User: The target is a FeoA-like domain-containing ferrous iron transporter protein from Sutterella, possibly just one domain: MMNNTPAKTLRRLTDLETGSCASVARIKLDAAEEARLSELGLRPGAEIRRLHGEAGQSILIGVGDGRIGVNFDTAKRIYVF
The starting antibody Fv is: VH: QVQLVQSGAEVKKPGSSVKVSCKASGGSVYNSEISWVRQAPGQGLEWMGWILPRLGLTNYAQKFQGRVIITADESSNTAYMELNSLKSEDTAVYYCAKSSVISSPGFIYLSLFIFDIWGQGTMVTVSS VL: DIVLTQTPLSLPVSLGDQASISCRSSQSVSGSNGVTLVHWYLQKPGQSPKLLIYKVSERASGVPDRFSGSGSGTDFTLKISRVEAEDLGVYFCSQSDGSTGLTFGAGTKLELK

Predicted complex (target, then binder):
């Protein structure tokens, strides 16, 4: 029997509401960019919070002891639960 | 070394506006987070807002929402803070401050409000 | 909004004294992964503020080890083990909870008796 608690929904970072928290599921960037993001704490399994950004614009997220701003095209390639 | 140099002191009348400039050397305003902080005479520090020019993002403290406009110009390597509808309570020294960043083509990494470089301050006096 | 309350507002000392400055927040302060974003600045007379301590206890570059920061939850402390003349000025704490804004304490003036 399925659990009544909502299952995690795979979403793009662009679909995460401002103020909401999420876990990183996948990062579909080239290997060099993914490696650099991983060094800064943005990797699968990382906990993040969306801090700022309007629809269709750059997004600011909180990760570890820092903030990462991503442009819209980069944000579309980051998936979260 | 990054340095932030601000425009000179201003005397303004109530109801007018002021625009303070903050020019960077040794670093890029466009690829930075620039905050504005003010200090009324004999008082503490008050954060007004920030700009992330490369990302096109701004954020303002609630107290200043609707009266403050923070902008940046990449070609002159200068950030600006404009405060409108000035009141005597707006008499203060206005500082720009920069957080450390790491830039990459698709993203920018920022420390969480650790202001390691400050401008020299701009005195704005609002009097009738 | 989180309010930071600094005590004392004025701290008279003799050179060589130990000094202790308190910063208390109205709410618990934690970043998105438990990192506490409380920082300390020193503003010497006629100068801009300068970063002293970040993330509660990390000394900024060039800051001598007589400065130490500590605390958790709502209570944070800056200590100076032996005050020197160049340490005089106003000390401010600041905080962010990992959101888009921040606040400052009202300041503590460290001054000679």
């Amino acid at each position: 029997m399925m659990n009544n608690t909502p299952a995690k929904t795979l979403r793009r970072l662009t679909d995460l509401e401002t103020g909401s928290c999420a876990s990183v599921a996948r990062i579909k960037l080239d290997a060099a960019e993914e490696a650099r993001l991983s060094e800064l704490g943005l990797r699968p399994g990382a906990e993040i919070r969306r801090l700022h950004g309007e629809a269709g614009q750059s997004i600011l997220i909180g990760v570890g002891d820092g903030r990462i701003g991503v442009n819209f095209d980069t944000a579309k390639r980051i998936y979260v639960f | 070394q990054v340095q932030l140099v601000q425009s000179g002191a201003e005397v303004k009348k109530p109801g007018s506006s002021v625009k303070v400039s903050c020019k960077a050397s040794g670093g890029s305003v466009y690829n930075s987070e620039i905050s504005w902080v003010r200090q009324a005479p004999g008082q503490g520090l008050e954060w007004m807002g920030w700009i992330l020019p490369r990302l096109g993002l701004t954020n303002y403290a609630q107290k200043f929402q609707g009266r403050v406009i923070i902008t940046a110009d990449e070609s002159s390597n200068t950030a600006y803070m404009e405060l409108n509808s000035l009141k005597s309570e707006d008499t203060a020294v206005y500082y720009c401050a920069k957080s450390s960043v790491i830039s990459s083509p698709g993203f920018i990494y920022l420390s969480l409000f650790i202001f390691d470089i400050w401008g020299q301050g701009t005195m704005v006096t609002v009097s009738s | 909004d989180i309010v930071l309350t600094q005590t004392p507002l004025s701290l008279p000392v003799s050179l060589g004294d130990q000094a202790s400055i308190s910063c208390r927040s109205s709410q618990s302060v934690s970043g998105s992964n438990g990192v506490t974003l409380v920082h300390w600045y020193l503003q010497k007379p006629g100068q801009s503020p300068k970063l002293l301590i970040y993330k509660v206890s990390e000394r900024a570059s060039g800051v001598p080890d007589r400065f130490s920061g500590s605390g958790s939850g709502t209570d944070f402390t800056l200590k100076i083990s032996r005050v020197e003349a160049e340490d005089l000025g106003v000390y401010f704490c600041s905080q962010s909870d990992g959101s888009t804004g921040l606040t400052f304490g009202a300041g503590t003036k460290l001054e000679l008796k």
Where does it sit?

Advisor: CDR-H3 pairs its backbone with the target strand at R67 and G69, while H:F107 rests among R36, L37, L40, I68 and V70. CDR-H2 covers H52, S58 and L60, and salt bridges join H:E33 to R67 and L:K55 to D65.

H: and L: mark the heavy and light chains, target residues have no prefix, and numbering is sequential along each chain. All structures and binding effects here are computed and would need testing by experiment.

User: What does H:I102→T do?

Advisor: Predicted affinity is essentially unchanged, so the start remains the baseline. This CDR-H3 isoleucine only grazes L40, and threonine makes no lasting contact, suggesting there is little to lose.

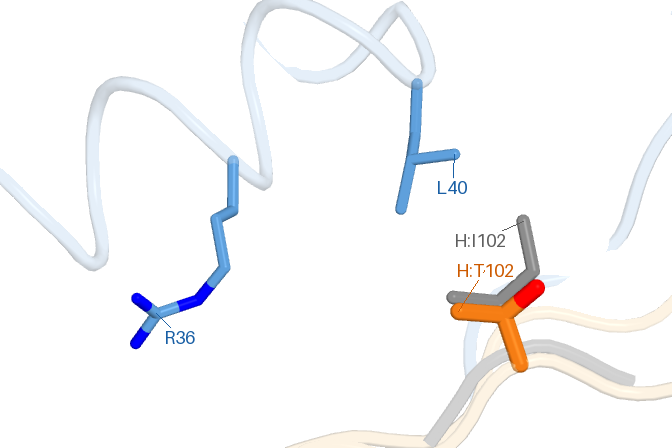
H:I102→T near R36 and L40, with the old side chain gray, the new one orange and target residues blue. The close-ups each come from a single predicted structure, whose polar contacts are dashed; some don't hold up in repeat predictions, and the text doesn't count them.

User: And H:L110→P?

Advisor: The modelled interface deteriorates sharply. Leucine lies against R67 and shares a backbone hydrogen bond with it, whereas the proline candidate cannot be placed reliably. Proline lacks an amide hydrogen and restricts the backbone, which probably disrupts the strand pairing.

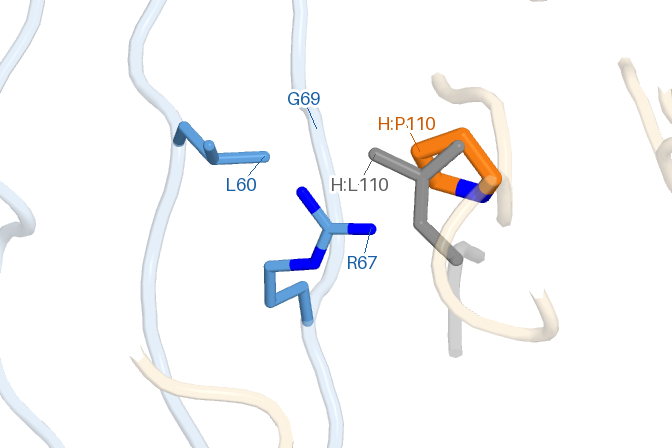
H:L110→P beside L60, R67 and G69.

User: What about L:N33→V?

Advisor: Predicted affinity increases, and this candidate becomes the baseline. In CDR-L1, asparagine touches only G64. Valine meets E47, I48, R49 and G62, and its backbone hydrogen-bonds to R49, while L:G34 gains a backbone bond to G64. A small nonpolar side chain may help the loop settle against these strands.

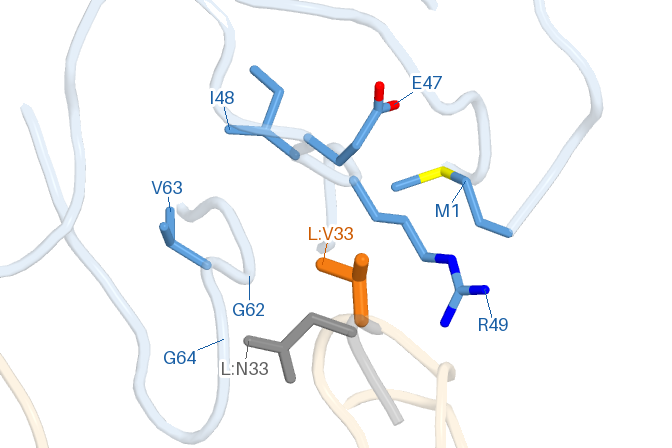
L:N33→V with E47, I48, R49, G62 and G64.

User: How does H:S103→R fare?

Advisor: It is predicted to weaken binding. Neither residue holds a target contact from this CDR-H3 position. Elsewhere, H:L52 reaches L60 and L:V33 loses its bond to R49, so any effect seems indirect.

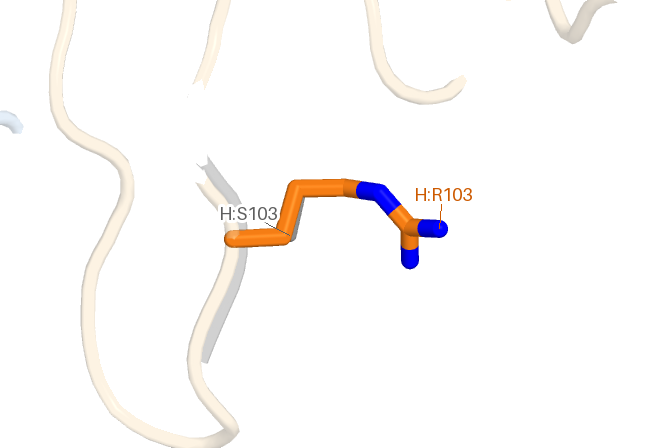
H:S103→R, with no target residue close enough to draw.

User: What happens with L:G31→L/L:S32→P?

Advisor: Predicted affinity is lower. Leucine brushes R49 and G64 where glycine has no steady contact, and proline trades serine's faint touch on G64 for E47, I48 and G62. However, L:V33 loses E47, I48 and its bond to R49. The new contacts appear to displace existing ones, though neither edit is isolated.

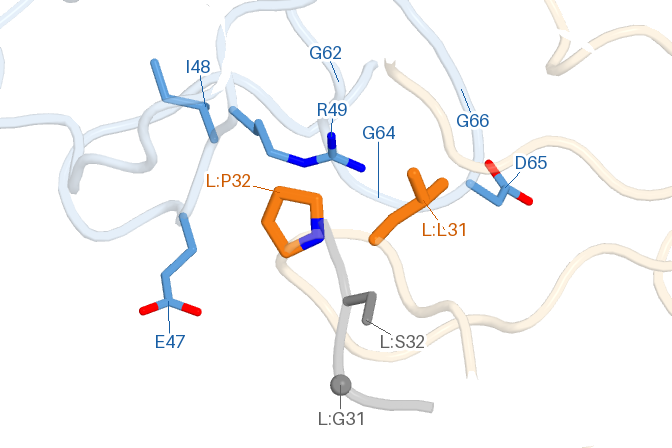
L:G31→L/L:S32→P near E47, I48, R49, G62 and G64, with the old binder laid onto the new pose.

User: And H:L112→D/L:V33→E?

Advisor: Predicted affinity stays about level, and the baseline stands. H:L112 lies along D65, G66 and R67, while aspartate only skims R67. Glutamate gives up the contacts of L:V33, and L:G34 loses its bond to G64. New contacts from H:G106 and H:F107 to target E33 might compensate, but the contacts do not clearly explain this tolerance.

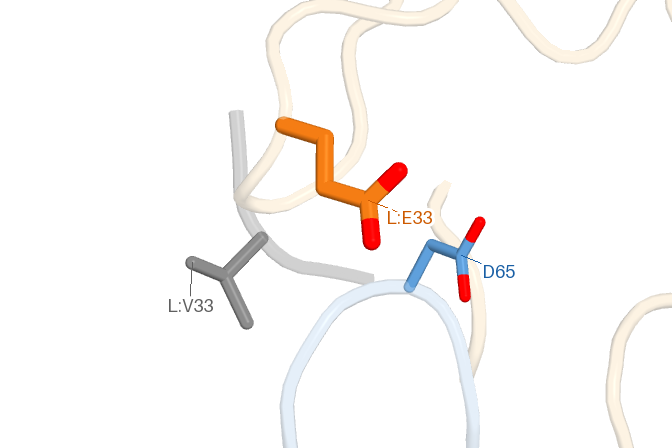
L:V33→E with D65, the old binder superimposed on the new pose.

User: What about H:I108→M/H:F113→V?

Advisor: The modelled interface holds roughly steady, and neither edit is kept. Methionine preserves the backbone bond to G69, and valine still touches R67. Gains elsewhere in CDR-H3, at N71 and V70, may offset H:L112 leaving G66 and R67.

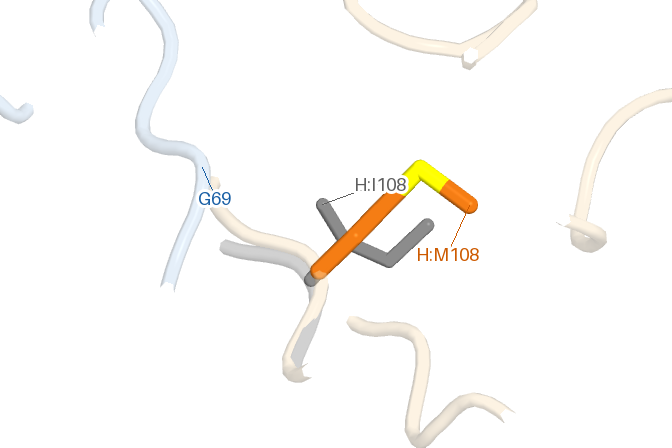
H:I108→M beside G69.

User: How about H:L55→P/H:L110→I?

Advisor: Predicted affinity decreases steeply. In the baseline, H:L55 touches S58 and G69 and bonds to S58 through its backbone, while H:L110 pairs with R67. No dependable arrangement emerges after the edits. Proline could distort CDR-H2, or isoleucine's branching could crowd CDR-H3, but the effects cannot be separated.

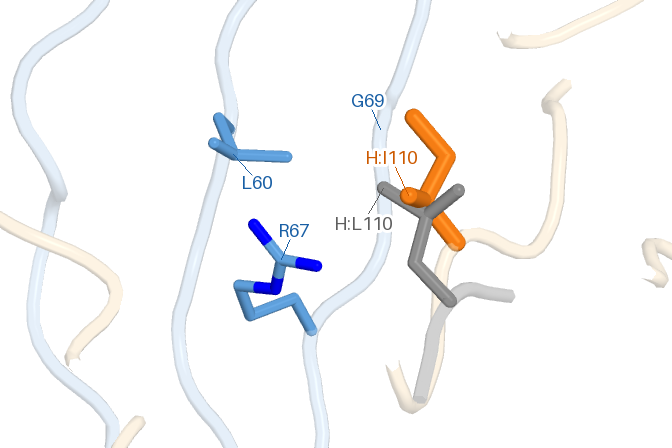
H:L110→I near L60, R67 and G69.

User: What does H:L110→P/L:G34→Y give?

Advisor: The pair is predicted to weaken binding greatly. Proline still touches R67 but loses the backbone bond, and tyrosine replaces glycine's bond to G64 with a glancing contact. H:F107 also leaves L40. Since this proline is so damaging alone, it is the likelier cause.

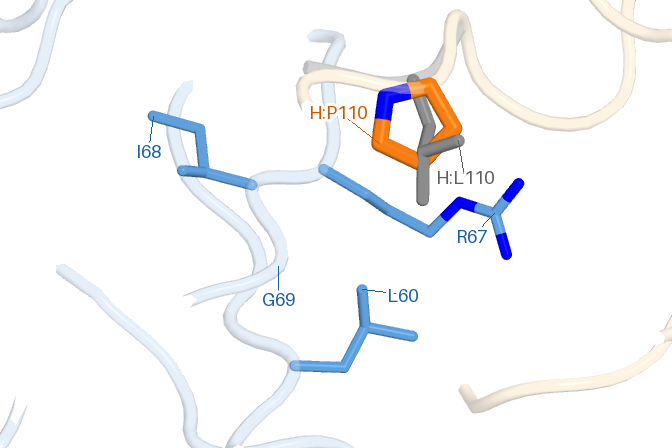
H:L110→P with L60, R67, I68 and G69.

User: And H:L55→T/H:N59→L?

Advisor: Predicted affinity is far lower. The original CDR-H2 residues cover S58, G69 and H52, but this candidate's placement is too uncertain to assign contacts. Threonine may be too short to stand in for leucine, although either edit could be responsible.

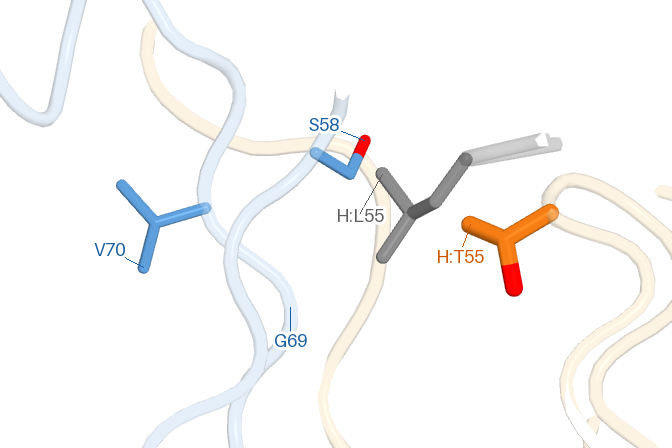
H:L55→T near S58, G69 and V70.

User: What follows from H:S103→G/L:S32→G?

Advisor: The modelled interface deteriorates. Neither glycine holds the target, and the only direct loss is the faint touch of L:S32 on G64. Yet the backbone bond to G69 passes from H:I108 to H:Y109, and H:F107 loses L40 and I68. Added flexibility may let CDR-H3 slip along the strand.

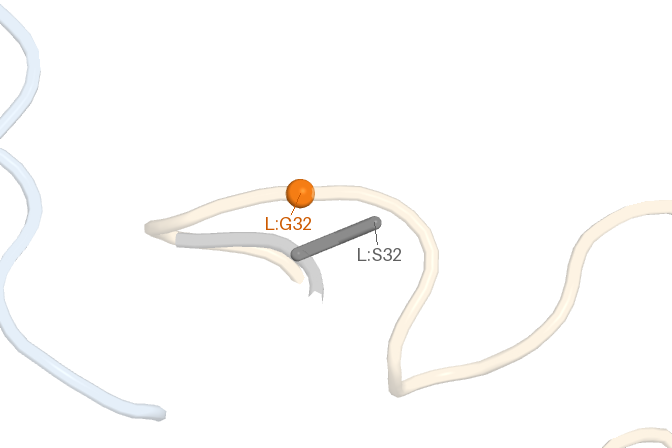
L:S32→G, with no target residue within drawing range.

User: What about H:L55→I/H:Y109→N?

Advisor: There is a large decrease in predicted affinity, with no trustworthy placement. The edits disturb both H:L55, at S58 and G69, and H:Y109, against L40, G66 and I68. Small, polar asparagine probably cannot replace an aromatic ring on that largely nonpolar surface, though isoleucine may contribute too.

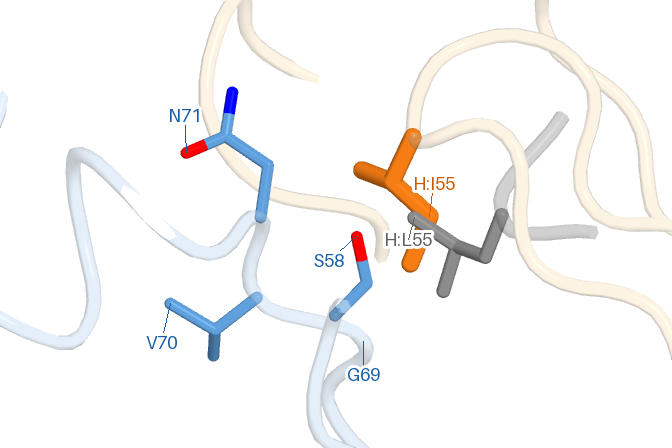
H:L55→I beside S58, G69, V70 and N71.

User: And H:I102→L/H:F113→W?

Advisor: The modelled interface deteriorates severely. Leucine loses isoleucine's light contacts with R36 and L40, tryptophan meets R67 as phenylalanine does, and L:V33 no longer rests against R49. Tryptophan's bulk might be awkward, but these modest changes do not explain so large a drop.

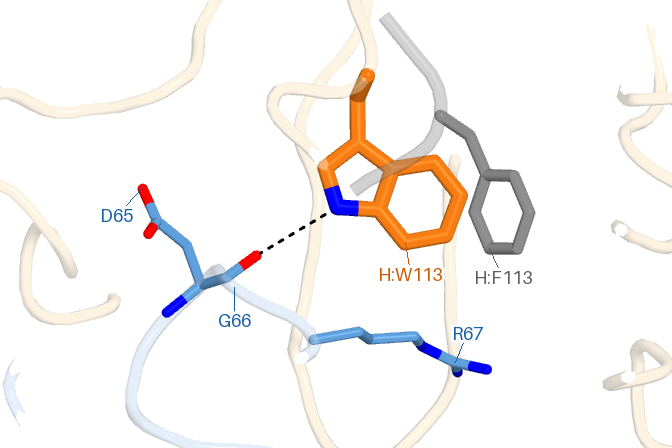
H:F113→W near D65, G66 and R67.

User: How does H:I108→V do?

Advisor: Predicted affinity decreases. Valine keeps the backbone bond to G69, other residues gain contacts with V70 and N71, and L:V33 loses E47. The contacts offer no clear reason for the decline.

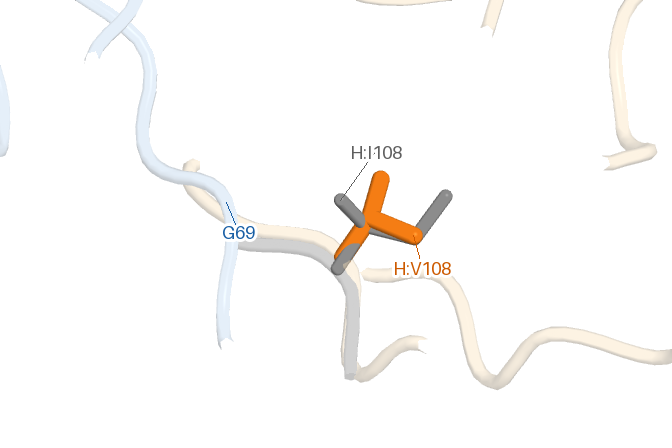
H:I108→V next to G69.

User: What happens with H:L57→M/L:G34→Y?

Advisor: The modelled interface improves, and both edits enter the baseline. Where leucine touches only H52, methionine also reaches S58, I59 and L60. Tyrosine exchanges glycine's backbone bond for contacts with L51, G62, V63 and G64, although L:V33 loses G62 and its bond to R49. Both longer side chains plausibly cover more of the strands, but neither can be credited alone.

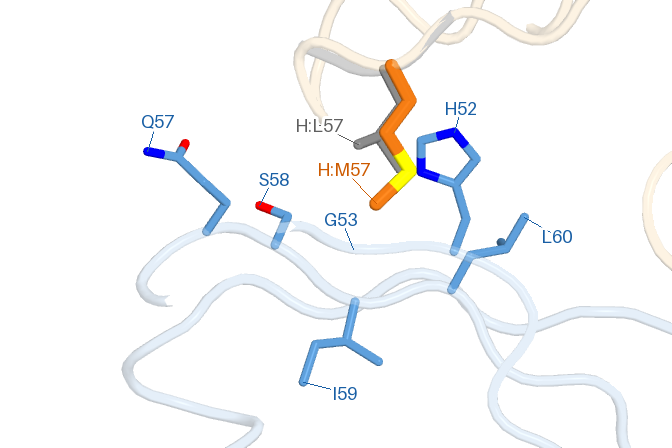
H:L57→M among H52, S58, I59 and L60.

User: And H:F107→I?

Advisor: It is predicted to weaken binding substantially. Phenylalanine spans target E33, R36, L37, L40 and I68, whereas isoleucine retains only L37. CDR-H2 also loses contacts with H52. The broad ring seems to fill a space between helix and strand that isoleucine cannot.

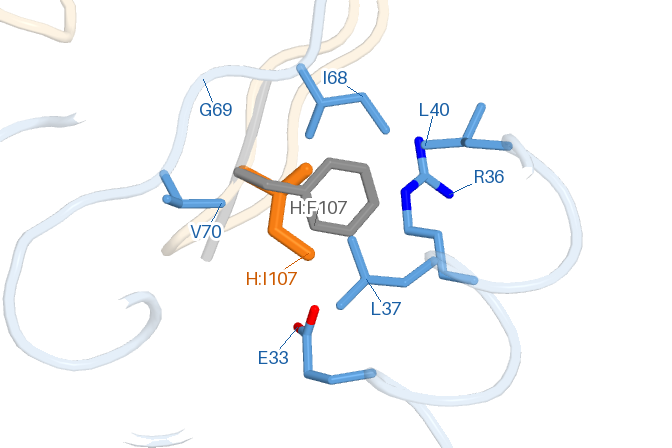
H:F107→I with target E33, R36, L37, L40 and I68.

User: What about H:G106→N/L:G98→P?

Advisor: Predicted affinity is higher, making this the baseline. H:G106 bonds to target E33 and T74 through its backbone. Asparagine keeps the T74 bond while resting against and hydrogen-bonding to E33. In CDR-L3, proline swaps a backbone bond to R49 for contact with L51, as L:Y34 leaves L51 and G62. An amide suits a carboxylate and proline suits leucine, so either edit may help.

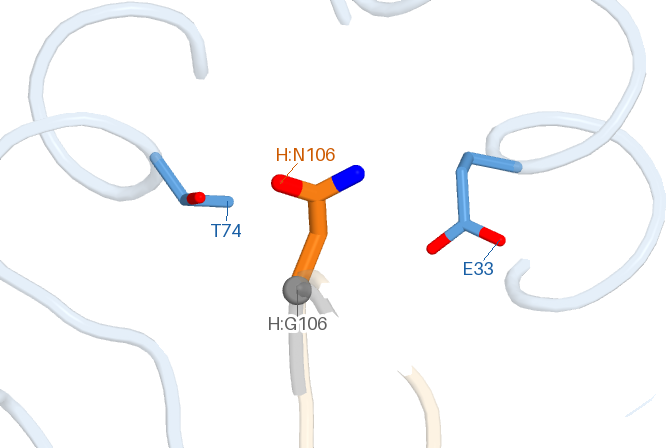
H:G106→N beside target E33 and T74.

User: Which design comes out best overall?

Advisor: The one carrying H:L57→M/H:G106→N/L:N33→V/L:G34→Y/L:G98→P has a confidently modelled interface and far higher predicted affinity than the start.
Its sequence is: VH: QVQLVQSGAEVKKPGSSVKVSCKASGGSVYNSEISWVRQAPGQGLEWMGWILPRLGMTNYAQKFQGRVIITADESSNTAYMELNSLKSEDTAVYYCAKSSVISSPNFIYLSLFIFDIWGQGTMVTVSS VL: DIVLTQTPLSLPVSLGDQASISCRSSQSVSGSVYVTLVHWYLQKPGQSPKLLIYKVSERASGVPDRFSGSGSGTDFTLKISRVEAEDLGVYFCSQSDPSTGLTFGAGTKLELK

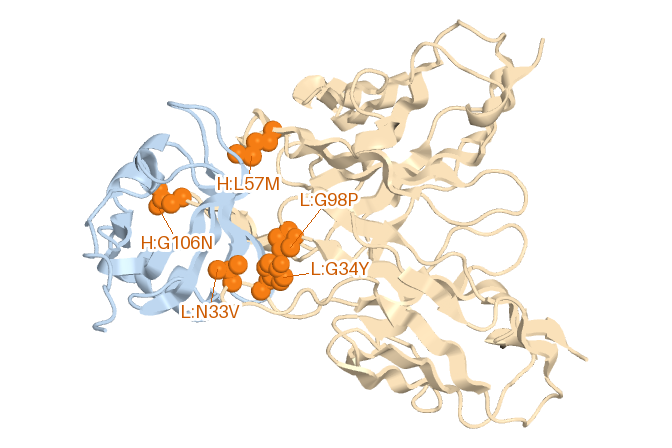
The final complex, with the target pale blue, the binder pale orange and side chains that differ from the start as orange spheres.

User: So what does this target want from a binder?

Advisor: The predictions favor a CDR-H3 that pairs with G69 and R67 through the backbones of H:I108 and H:L110, with aromatic rings at H:F107 and probably H:Y109 against L40 and I68. Acidic H:E33 and basic L:K55 complement R67 and D65, though no edit tests them.

Around that core, they favor leucine at H:55, methionine at H:57, an amide at H:106, tyrosine at L:34 and proline at L:98, all on evidence from paired edits. Valine at L:33 helps by itself, although one pair replaces it without evident cost.

They disfavor proline at H:110, the smaller branched replacements at H:107 and H:108, and every candidate altering H:L55, H:S103 or L:S32. Even residues that hardly meet the target may keep a loop aligned with it.